# Shaping a nanobody against an SRA1/Sec31 domain protein

The target was an SRA1/Sec31 domain-containing protein from fabids, possibly a single domain of it: MSHQKSVITTLTRLFNETSEALGGARANPGKKREIEDNSRKIGALFAKLNSGDISRNAADKLVQLCQALDNGDFGTALQIQVLLTTSEWDECNFWLATLKRMIKTRQNVRL

The starting binder was a 118-residue nanobody: QVQLVETGGGLVQAGGSLRLSCATSGFSIRFYVMGWYRQAPGKERELVASIINENVAFYADSVKGRFTISRDNAKNTISLEMNSLKPDDTAVYYCNIPQGSPSGPKNWGQGTQVTVSS

Predicted structure:
């Protein structure tokens, strides 16, 4: 089991759950544009994971972030997103804000 | 509501090729990661490939380099091109949304049988 597979699995779930929360096909035009932006940004992260073009430090933090998401611990996930922002910005900035937005969207629809 | 119709399966000799297609209705694929799955007799259904957008896909190790997933959001279809087929690829193939969707297993189609003979 690789870091790549676990991160992709968890973030796929987050993406699909976020798309559903935004309304999916019934979303207003603004929400549809948000889903499409999420797809582009998270797709870029997936492409880097597929090619191995990600530093050990960023990969380790992503694994920890995804573990928190799997446990429903959105607070810890957001704290780790801040760590990625402060310590891995140059590598990760393209998708970091999108990741934060998706986590917050998912957090706001929990039980 | 959501309907998934898989086609393109058949009997093929090892080394052969097949192209599977999944027509979806009641659901717009453009807003979701979509996947192809397979289930051999007596085994659990497993993810074969998934695709987040037209340019980015993920593959199980057992099919990397041999299978290509693609999507056409305008036609609401997902395809799986299978090359260099092996007897171990014999299974019923299904398309669906990866795990974590409310539309999970109860939205499975009938699937399409792929049989690879030696």
């Amino acid at each position: 089991m690789s870091h790549q597979k676990s991160v992709i699995t968890t973030l796929t779930r987050l993406f699909n759950e976020t798309s559903e929360a935004l309304g999916g096909a019934r979303a207003n035009p603004g929400k549809k544009r948000e889903i499409e932006d999420n797809s582009r940004k998270i797709g870029a992260l997936f492409a880097k994971l597929n090619s191995g073009d990600i530093s050990r430090n960023a990969a380790d933090k992503l694994v920890q972030l995804c573990q928190a998401l799997d446990n429903g611990d959105f607070g810890t996930a957001l704290q780790i997103q801040v760590l990625l922002t402060t310590s891995e910005w140059d590598e990760c900035n393209f998708w970091l804000a999108t990741l934060k937005r998706m986590i917050k969207t998912r957090q706001n629809v929990r039980l | 509501q959501v309907q998934l119709v898989e086609t393109g399966g058949g009997l093929v000799q090892a080394g052969g090729s097949l192209r599977l297609s999944c027509a979806t209705s009641g659901f717009s694929i453009r807003f979701y990661v979509m996947g192809w799955y397979r289930q051999a007799p007596g085994k659990e259904r497993e993810l074969v490939a998934s695709i987040i957008n037209e340019n980015v896909a993920f593959y199980a190790d057992s099919v990397k380099g041999r299978f290509t997933i693609s999507r056409d959001n305008a036609k609401n279809t997902i395809s799986l091109e299978m090359n260099s087929l092996k007897p171990d690829d014999t299974a019923v193939y299904y398309c669906n949304i990866p795990q974590g969707s409310p539309s999970g297993p109860k939205n499975w189609g009938q699937g399409t049988q792929v049989t690879v003979s030696s």

The site was mostly helical. The nanobody's first binding loop, CDR1, lay along target residues Thr12 to Glu20 and reached Gly24, Ala25, Lys32 and Ile35. CDR2 covered the target's Ile8, Phe15 and Ser39 to Asn50, while CDR3 touched its Thr12. Numbering runs sequentially along each chain and follows no antibody scheme.

Every structure and outcome here came from computation, not measurement. Each design was built on the best one so far, the working design, and compared with it.

## 1. Phe58→Ile

In CDR2, Phe58 rested against the target's Gln4, Lys5 and Ile8. Swapping it for isoleucine had a positive predicted effect, and the change was kept. Ile58 still met target Ile8 and now reached Phe46 and Asn50, suggesting that a compact, branched side chain suited this largely hydrophobic patch.

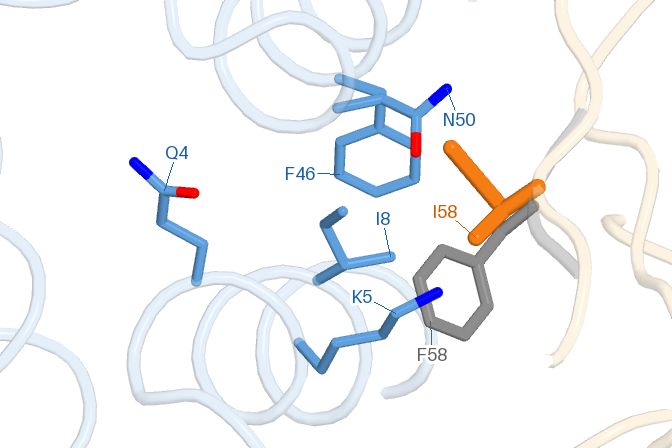
Phe58→Ile, with the old side chain gray, the new one orange, and target residues Gln4, Lys5, Ile8, Phe46 and Asn50 blue. The close-ups each come from a single predicted structure, whose polar contacts are dashed; the text goes by what most predictions agree on, which may be fewer bonds.

## 2. Phe31→Leu and Ile58→Arg

Phe31 in CDR1 nestled among the target's Gly24, Ala25, Lys32 and Ile35, while Ile58 sat on its Ile8, Phe46 and Asn50. The predicted effect of the pair was strongly negative. The nanobody could no longer be placed reliably. A charge on a hydrophobic patch or the loss of a ring might explain this, but neither swap was isolated.

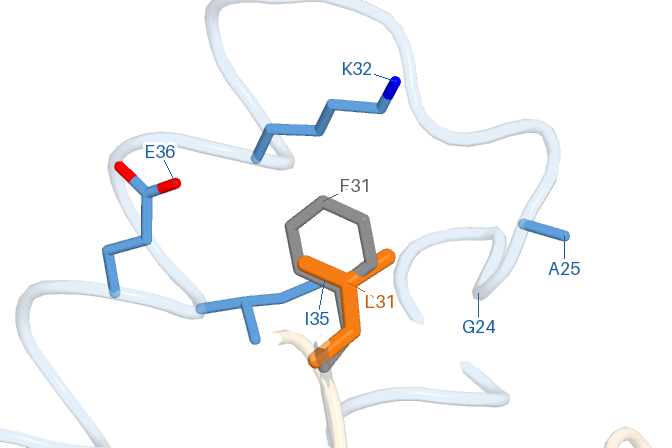
Phe31→Leu beside target Gly24, Ala25, Lys32, Ile35 and Glu36.

## 3. Phe31→Tyr and Ala57→Gly

Besides its ring contacts, Phe31 made a backbone hydrogen bond to target Ser19. Ala57 in CDR2 had no consistent partner. Together the swaps had a positive predicted effect, and both joined the working design.

Tyr31 kept the old contacts, Gly57 grazed target Asn50, and binder Arg30 lost a salt bridge to target Glu36. These changes did not explain the gain or show which swap supplied it.

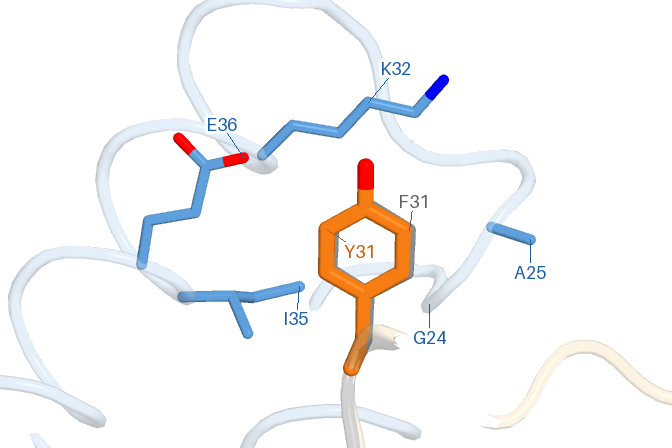
Phe31→Tyr among target Gly24, Ala25, Lys32, Ile35 and Glu36.

## 4. Ile58→Phe

This design restored phenylalanine where Ile58 touched the target's Ile8, Phe46 and Asn50. The predicted effect was negative. The ring met only target Lys5, and binder Ile52 and Asn53 lost their hydrogen bonds to target Ser39. Its bulk probably shifted CDR2.

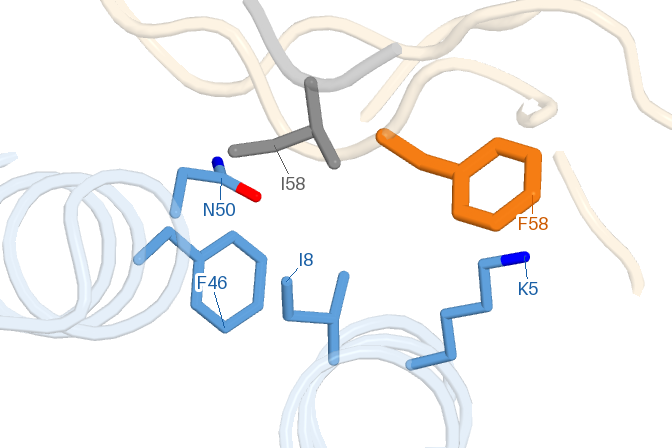
Ile58→Phe with target Lys5, Ile8, Phe46 and Asn50.

## 5. Asn53→Trp

Asn53 in CDR2 hydrogen-bonded to the backbone and side chain of target Ser39. Tryptophan brought a large negative predicted effect. It spread across the target's Glu36, Ser39 and Arg40 and bonded to Ser39 through its backbone. The extra surface apparently could not replace asparagine's small, well-placed amide.

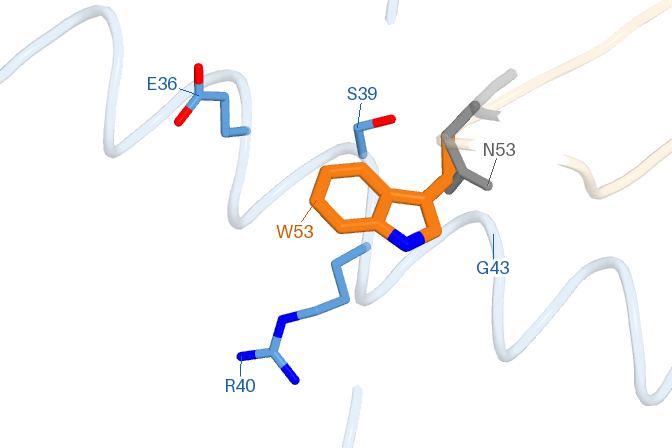
Asn53→Trp near target Glu36, Ser39, Arg40 and Gly43.

## 6. Val33→Arg and Asn53→His

Val33 in CDR1 sat against the target's Thr12, Phe15 and Asn16, while Asn53 bonded to its Ser39. Replacing both was strongly negative in predicted effect, and no trustworthy arrangement of the complex emerged. Arginine may have been too long for valine's space, though histidine could also have contributed.

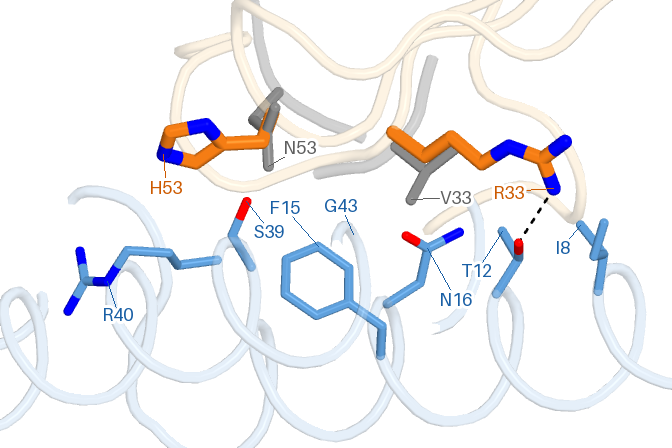
Val33→Arg and Asn53→His with target Ile8, Thr12, Phe15, Asn16, Ser39, Arg40 and Gly43.

## 7. Val56→Ile

Val56 in CDR2 leaned on target Gly43. Lengthening it by a carbon had a negative predicted effect. Ile56 found no new partner, and binder Ile97 lost contact with target Asn16. Glycine lets neighbours approach a helix closely, so valine may already have filled the available room.

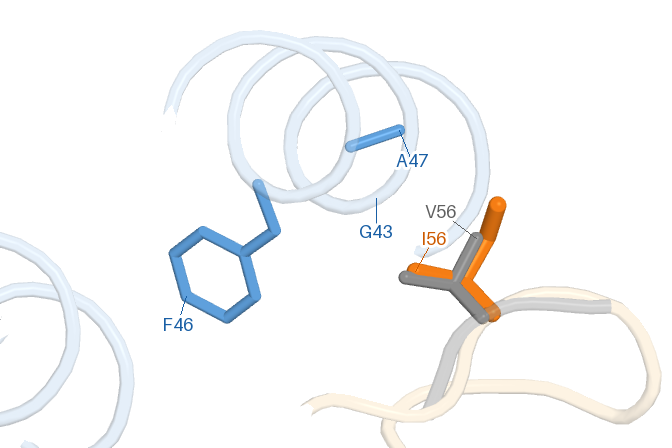
Val56→Ile beside target Gly43, Phe46 and Ala47.

## 8. Ile52→Pro

Ile52 in CDR2 fitted among the target's Phe15, Ser39, Ile42, Gly43 and Phe46, with a backbone hydrogen bond to Ser39. With proline, the predicted effect was sharply negative. That bond survived, but contact with target Phe15 and Ile42 vanished. Proline's short ring probably left the hydrophobic hollow underfilled.

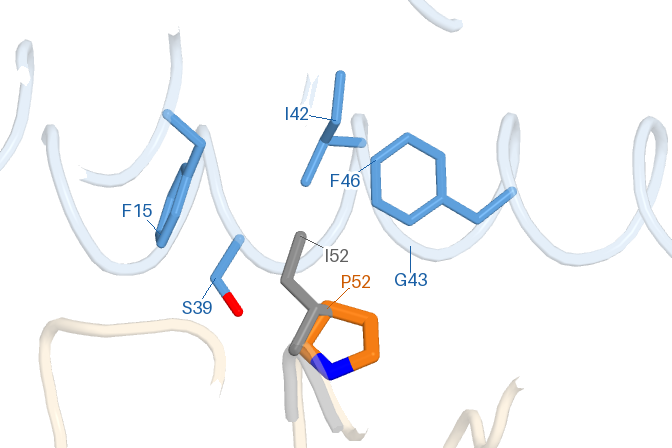
Ile52→Pro among target Phe15, Ser39, Ile42, Gly43 and Phe46.

## 9. Val33→His

Val33, touching the target's Thr12, Phe15 and Asn16, was now swapped alone. A large negative predicted effect followed. His33 gained a hydrogen bond to target Thr12 and reached Phe46, but binder Ile58 lost touch with target Asn50. A larger, polar ring may have been costly to bury despite its new contacts.

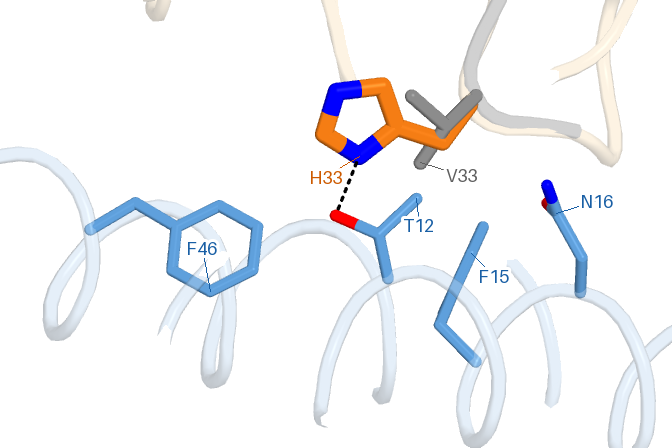
Val33→His with target Thr12, Phe15, Asn16 and Phe46.

## 10. Ile52→Gln

Glutamine replaced Ile52 in the hollow lined by the target's Phe15, Ile42, Gly43 and Phe46. Its predicted effect was strongly negative. Gln52 hydrogen-bonded to target Ser39 but kept only Phe46 from that lining. As with proline, lost hydrophobic packing was the likely cost.

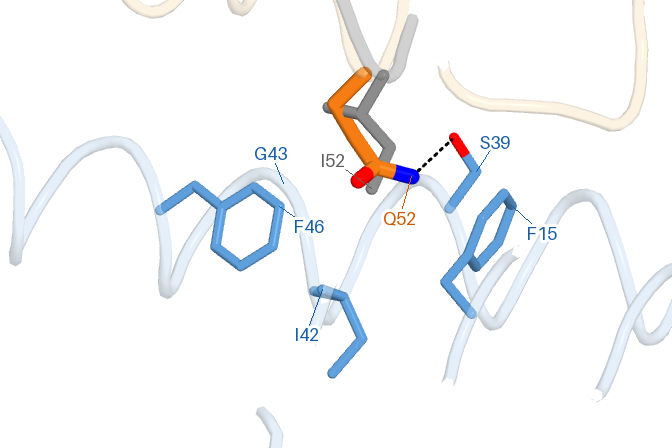
Ile52→Gln among target Phe15, Ser39, Ile42, Gly43 and Phe46.

## 11. Gln99→Met

Gln99 in CDR3 lay against target Arg13. The predicted effect of methionine was roughly neutral, so glutamine stayed. Met99 moved onto the target's Asn16 and Glu20, while backbone hydrogen bonds formed and broke elsewhere, perhaps cancelling out.

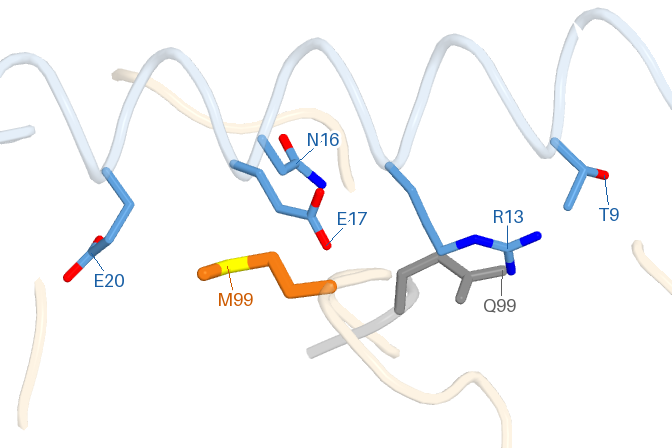
Gln99→Met near target Thr9, Arg13, Asn16, Glu17 and Glu20.

## 12. Pro98→Ala

Pro98 in CDR3 touched target Thr12 and made a backbone hydrogen bond to target Asn16. Alanine had a positive predicted effect and entered the working design. It kept the bond but gave up Thr12, so contacts alone did not explain the gain. Removing proline's constraint may have let the loop settle more comfortably.

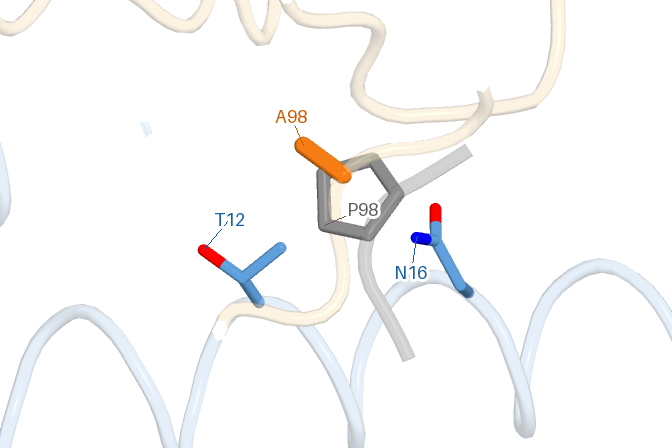
Pro98→Ala beside target Thr12 and Asn16.

## 13. Ile97→Tyr

Ile97 in CDR3 only brushed target Asn16. The swap was about neutral in predicted effect and was not kept. Tyr97 made the same glancing contact, suggesting that this position contributed little to the interface.

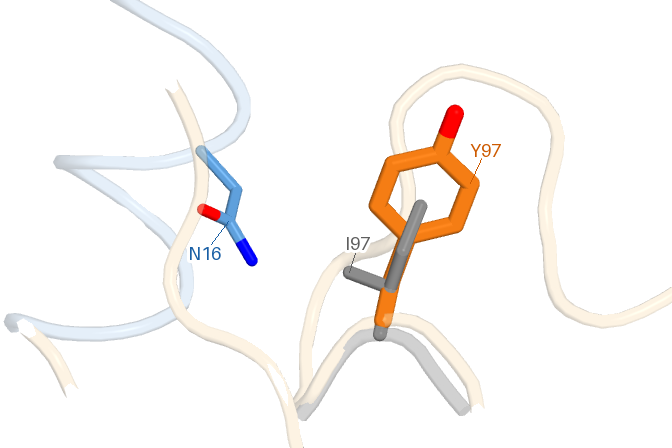
Ile97→Tyr near target Asn16.

## 14. Tyr32→Leu

Tyr32 in CDR1 rested on target Asn16 and hydrogen-bonded to target Glu20. Leucine had essentially no predicted effect, and tyrosine remained. Leu32 kept the packing without the hydrogen bond, which suggested that the bond was dispensable.

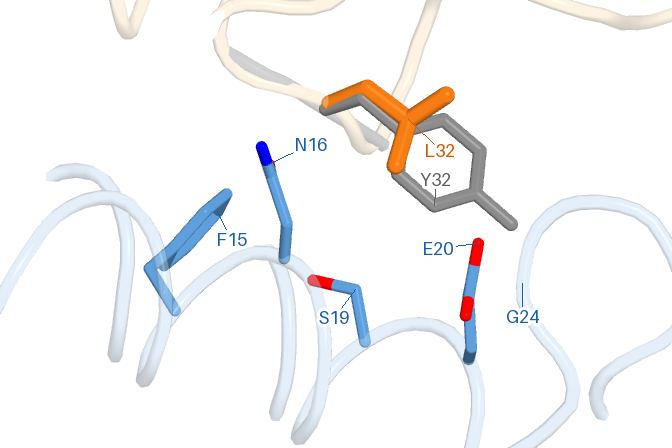
Tyr32→Leu with target Phe15, Asn16, Ser19, Glu20 and Gly24.

## 15. Tyr32→Asn

The same tyrosine, partnered with the target's Asn16 and Glu20, next became asparagine. Here the predicted effect was negative. Asn32 merely skimmed target Phe15 and Asn16, probably lacking the nonpolar surface that tyrosine and leucine offered.

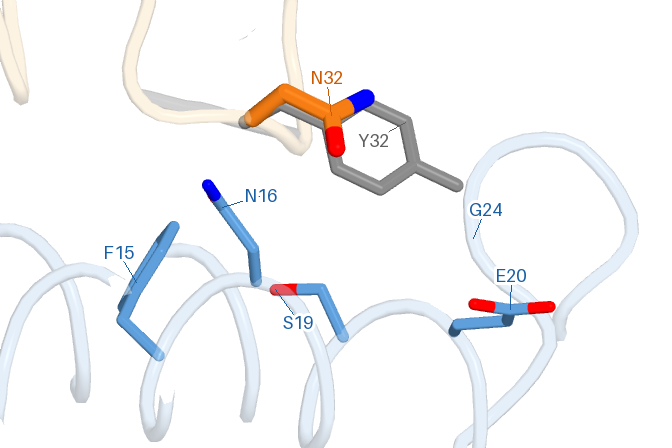
Tyr32→Asn with target Phe15, Asn16, Ser19, Glu20 and Gly24.

## 16. Gly57→Thr and Ile58→Asn

In CDR2, Gly57 grazed target Asn50, and Ile58 covered the target's Ile8, Phe46 and Asn50. The combined predicted effect was strongly negative. Both new residues hydrogen-bonded to Asn50, threonine through its backbone, but position 58 lost contact with Phe46. Trading hydrophobic packing for polar bonds was a plausible cause, although either swap could have been responsible.

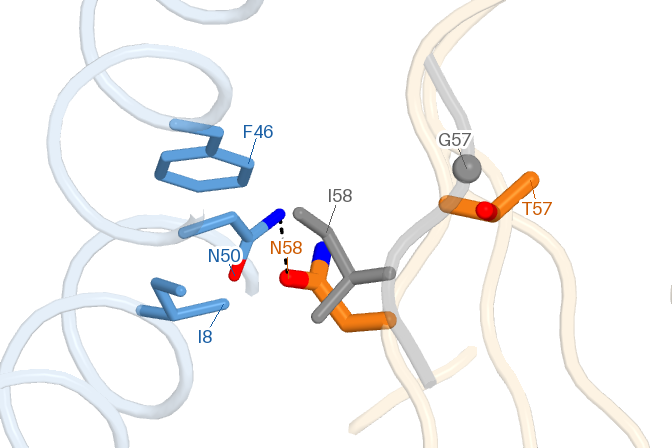
Gly57→Thr and Ile58→Asn beside target Ile8, Phe46 and Asn50.

## 17. Tyr32→Trp and Gly100→Leu

Tyr32 engaged the target's Asn16 and Glu20, whereas Gly100 in CDR3 had no lasting contact. Enlarging both gave a negative predicted effect. Trp32 covered target Asn16, Ser19 and Glu20, and Leu100 made only faint contact. Binder Asn53 lost a hydrogen bond to target Ser39, so bulk at either position may have nudged CDR2 out of place.

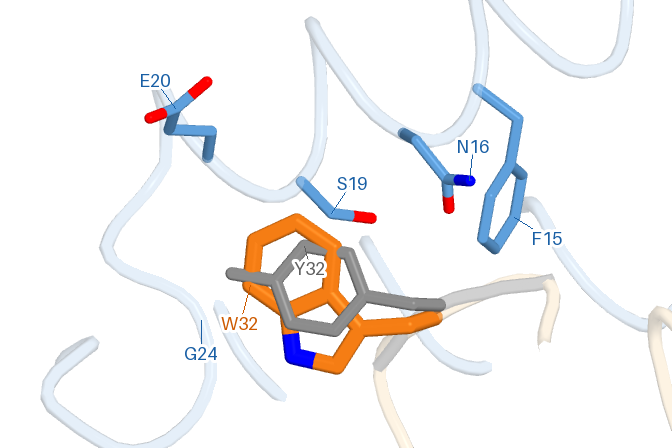
Tyr32→Trp with target Phe15, Asn16, Ser19, Glu20 and Gly24.

## 18. Tyr32→Asp

This design put aspartate where Tyr32 met the target's Asn16 and Glu20. The predicted effect was negative, and large. Asp32 hardly reached target Phe15, Asn16 and Ser19, and CDR2 contacts loosened too. It probably shared asparagine's poor packing, with repulsion from target Glu20 as an added cost.

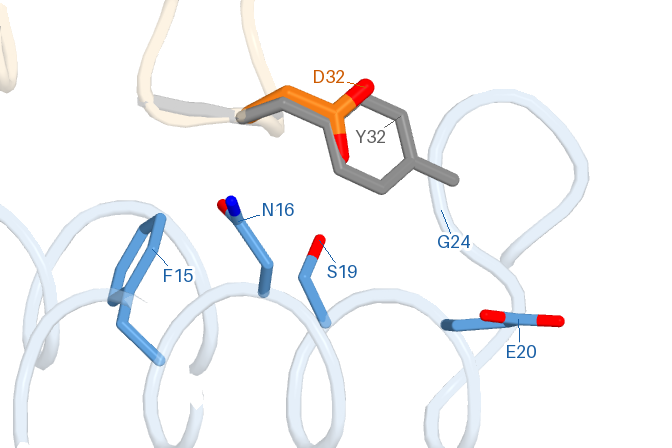
Tyr32→Asp with target Phe15, Asn16, Ser19, Glu20 and Gly24.

## 19. Arg30→Tyr

Arg30 in CDR1 lightly touched target Glu36. Tyrosine's predicted effect proved negative. Tyr30 lay against Glu36 and hydrogen-bonded to it, so the contacts offered no clear explanation. Losing a positive charge near that glutamate may have mattered.

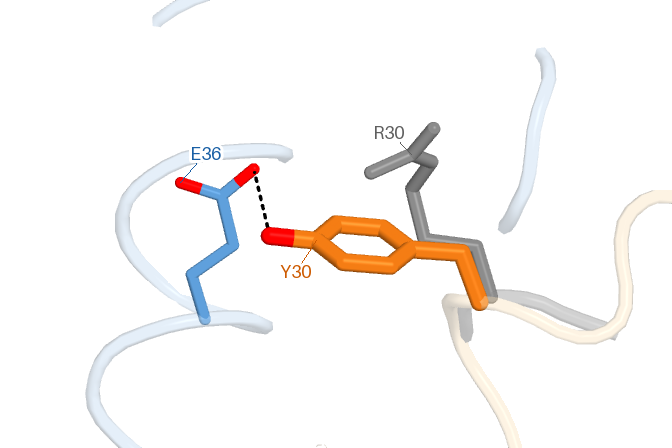
Arg30→Tyr beside target Glu36.

## The final design

Design 12 was the best overall: QVQLVETGGGLVQAGGSLRLSCATSGFSIRYYVMGWYRQAPGKERELVASIINENVGIYADSVKGRFTISRDNAKNTISLEMNSLKPDDTAVYYCNIAQGSPSGPKNWGQGTQVTVSS

It carried Phe31→Tyr, Ala57→Gly, Phe58→Ile and Pro98→Ala, whose combined predicted effect was strongly positive relative to the start. Its confidently modelled interface also included a salt bridge from the binder's framework residue Asp61 to target Lys5.

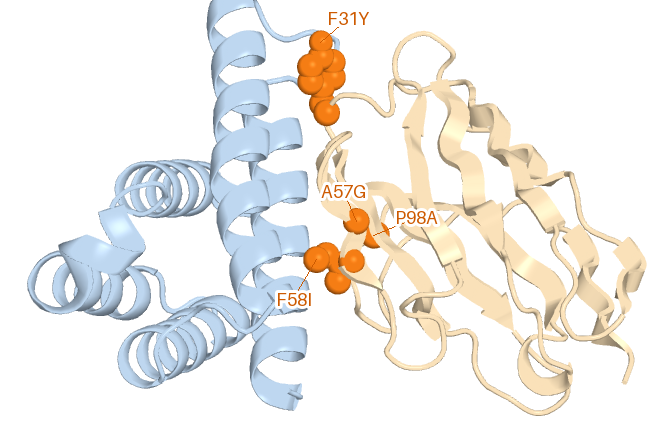
The final complex, with the target pale blue, the binder pale orange, and side chains that differ from the start as orange spheres.

## What this target wants

The predictions favored compact hydrophobic side chains at the centre of the interface: binder Val33 against target Thr12 and Phe15, Ile52 among target Phe15, Ile42 and Phe46, Val56 over target Gly43, and Ile58 between target Ile8 and Phe46. Beside them, they favored a small polar Asn53 bonded to target Ser39.

Around that core, the preferred binder paired Tyr31 with Gly57, kept Arg30, and had alanine rather than proline at 98. Tyrosine or leucine served at 32, while 97 and 99 each tolerated the swap tried there.

The predictions argued against polar or bulkier residues in the hydrophobic core, proline at 52, tryptophan at 53, and small polar or acidic residues at 32. New hydrogen bonds did not rescue designs that gave up central hydrophobic packing.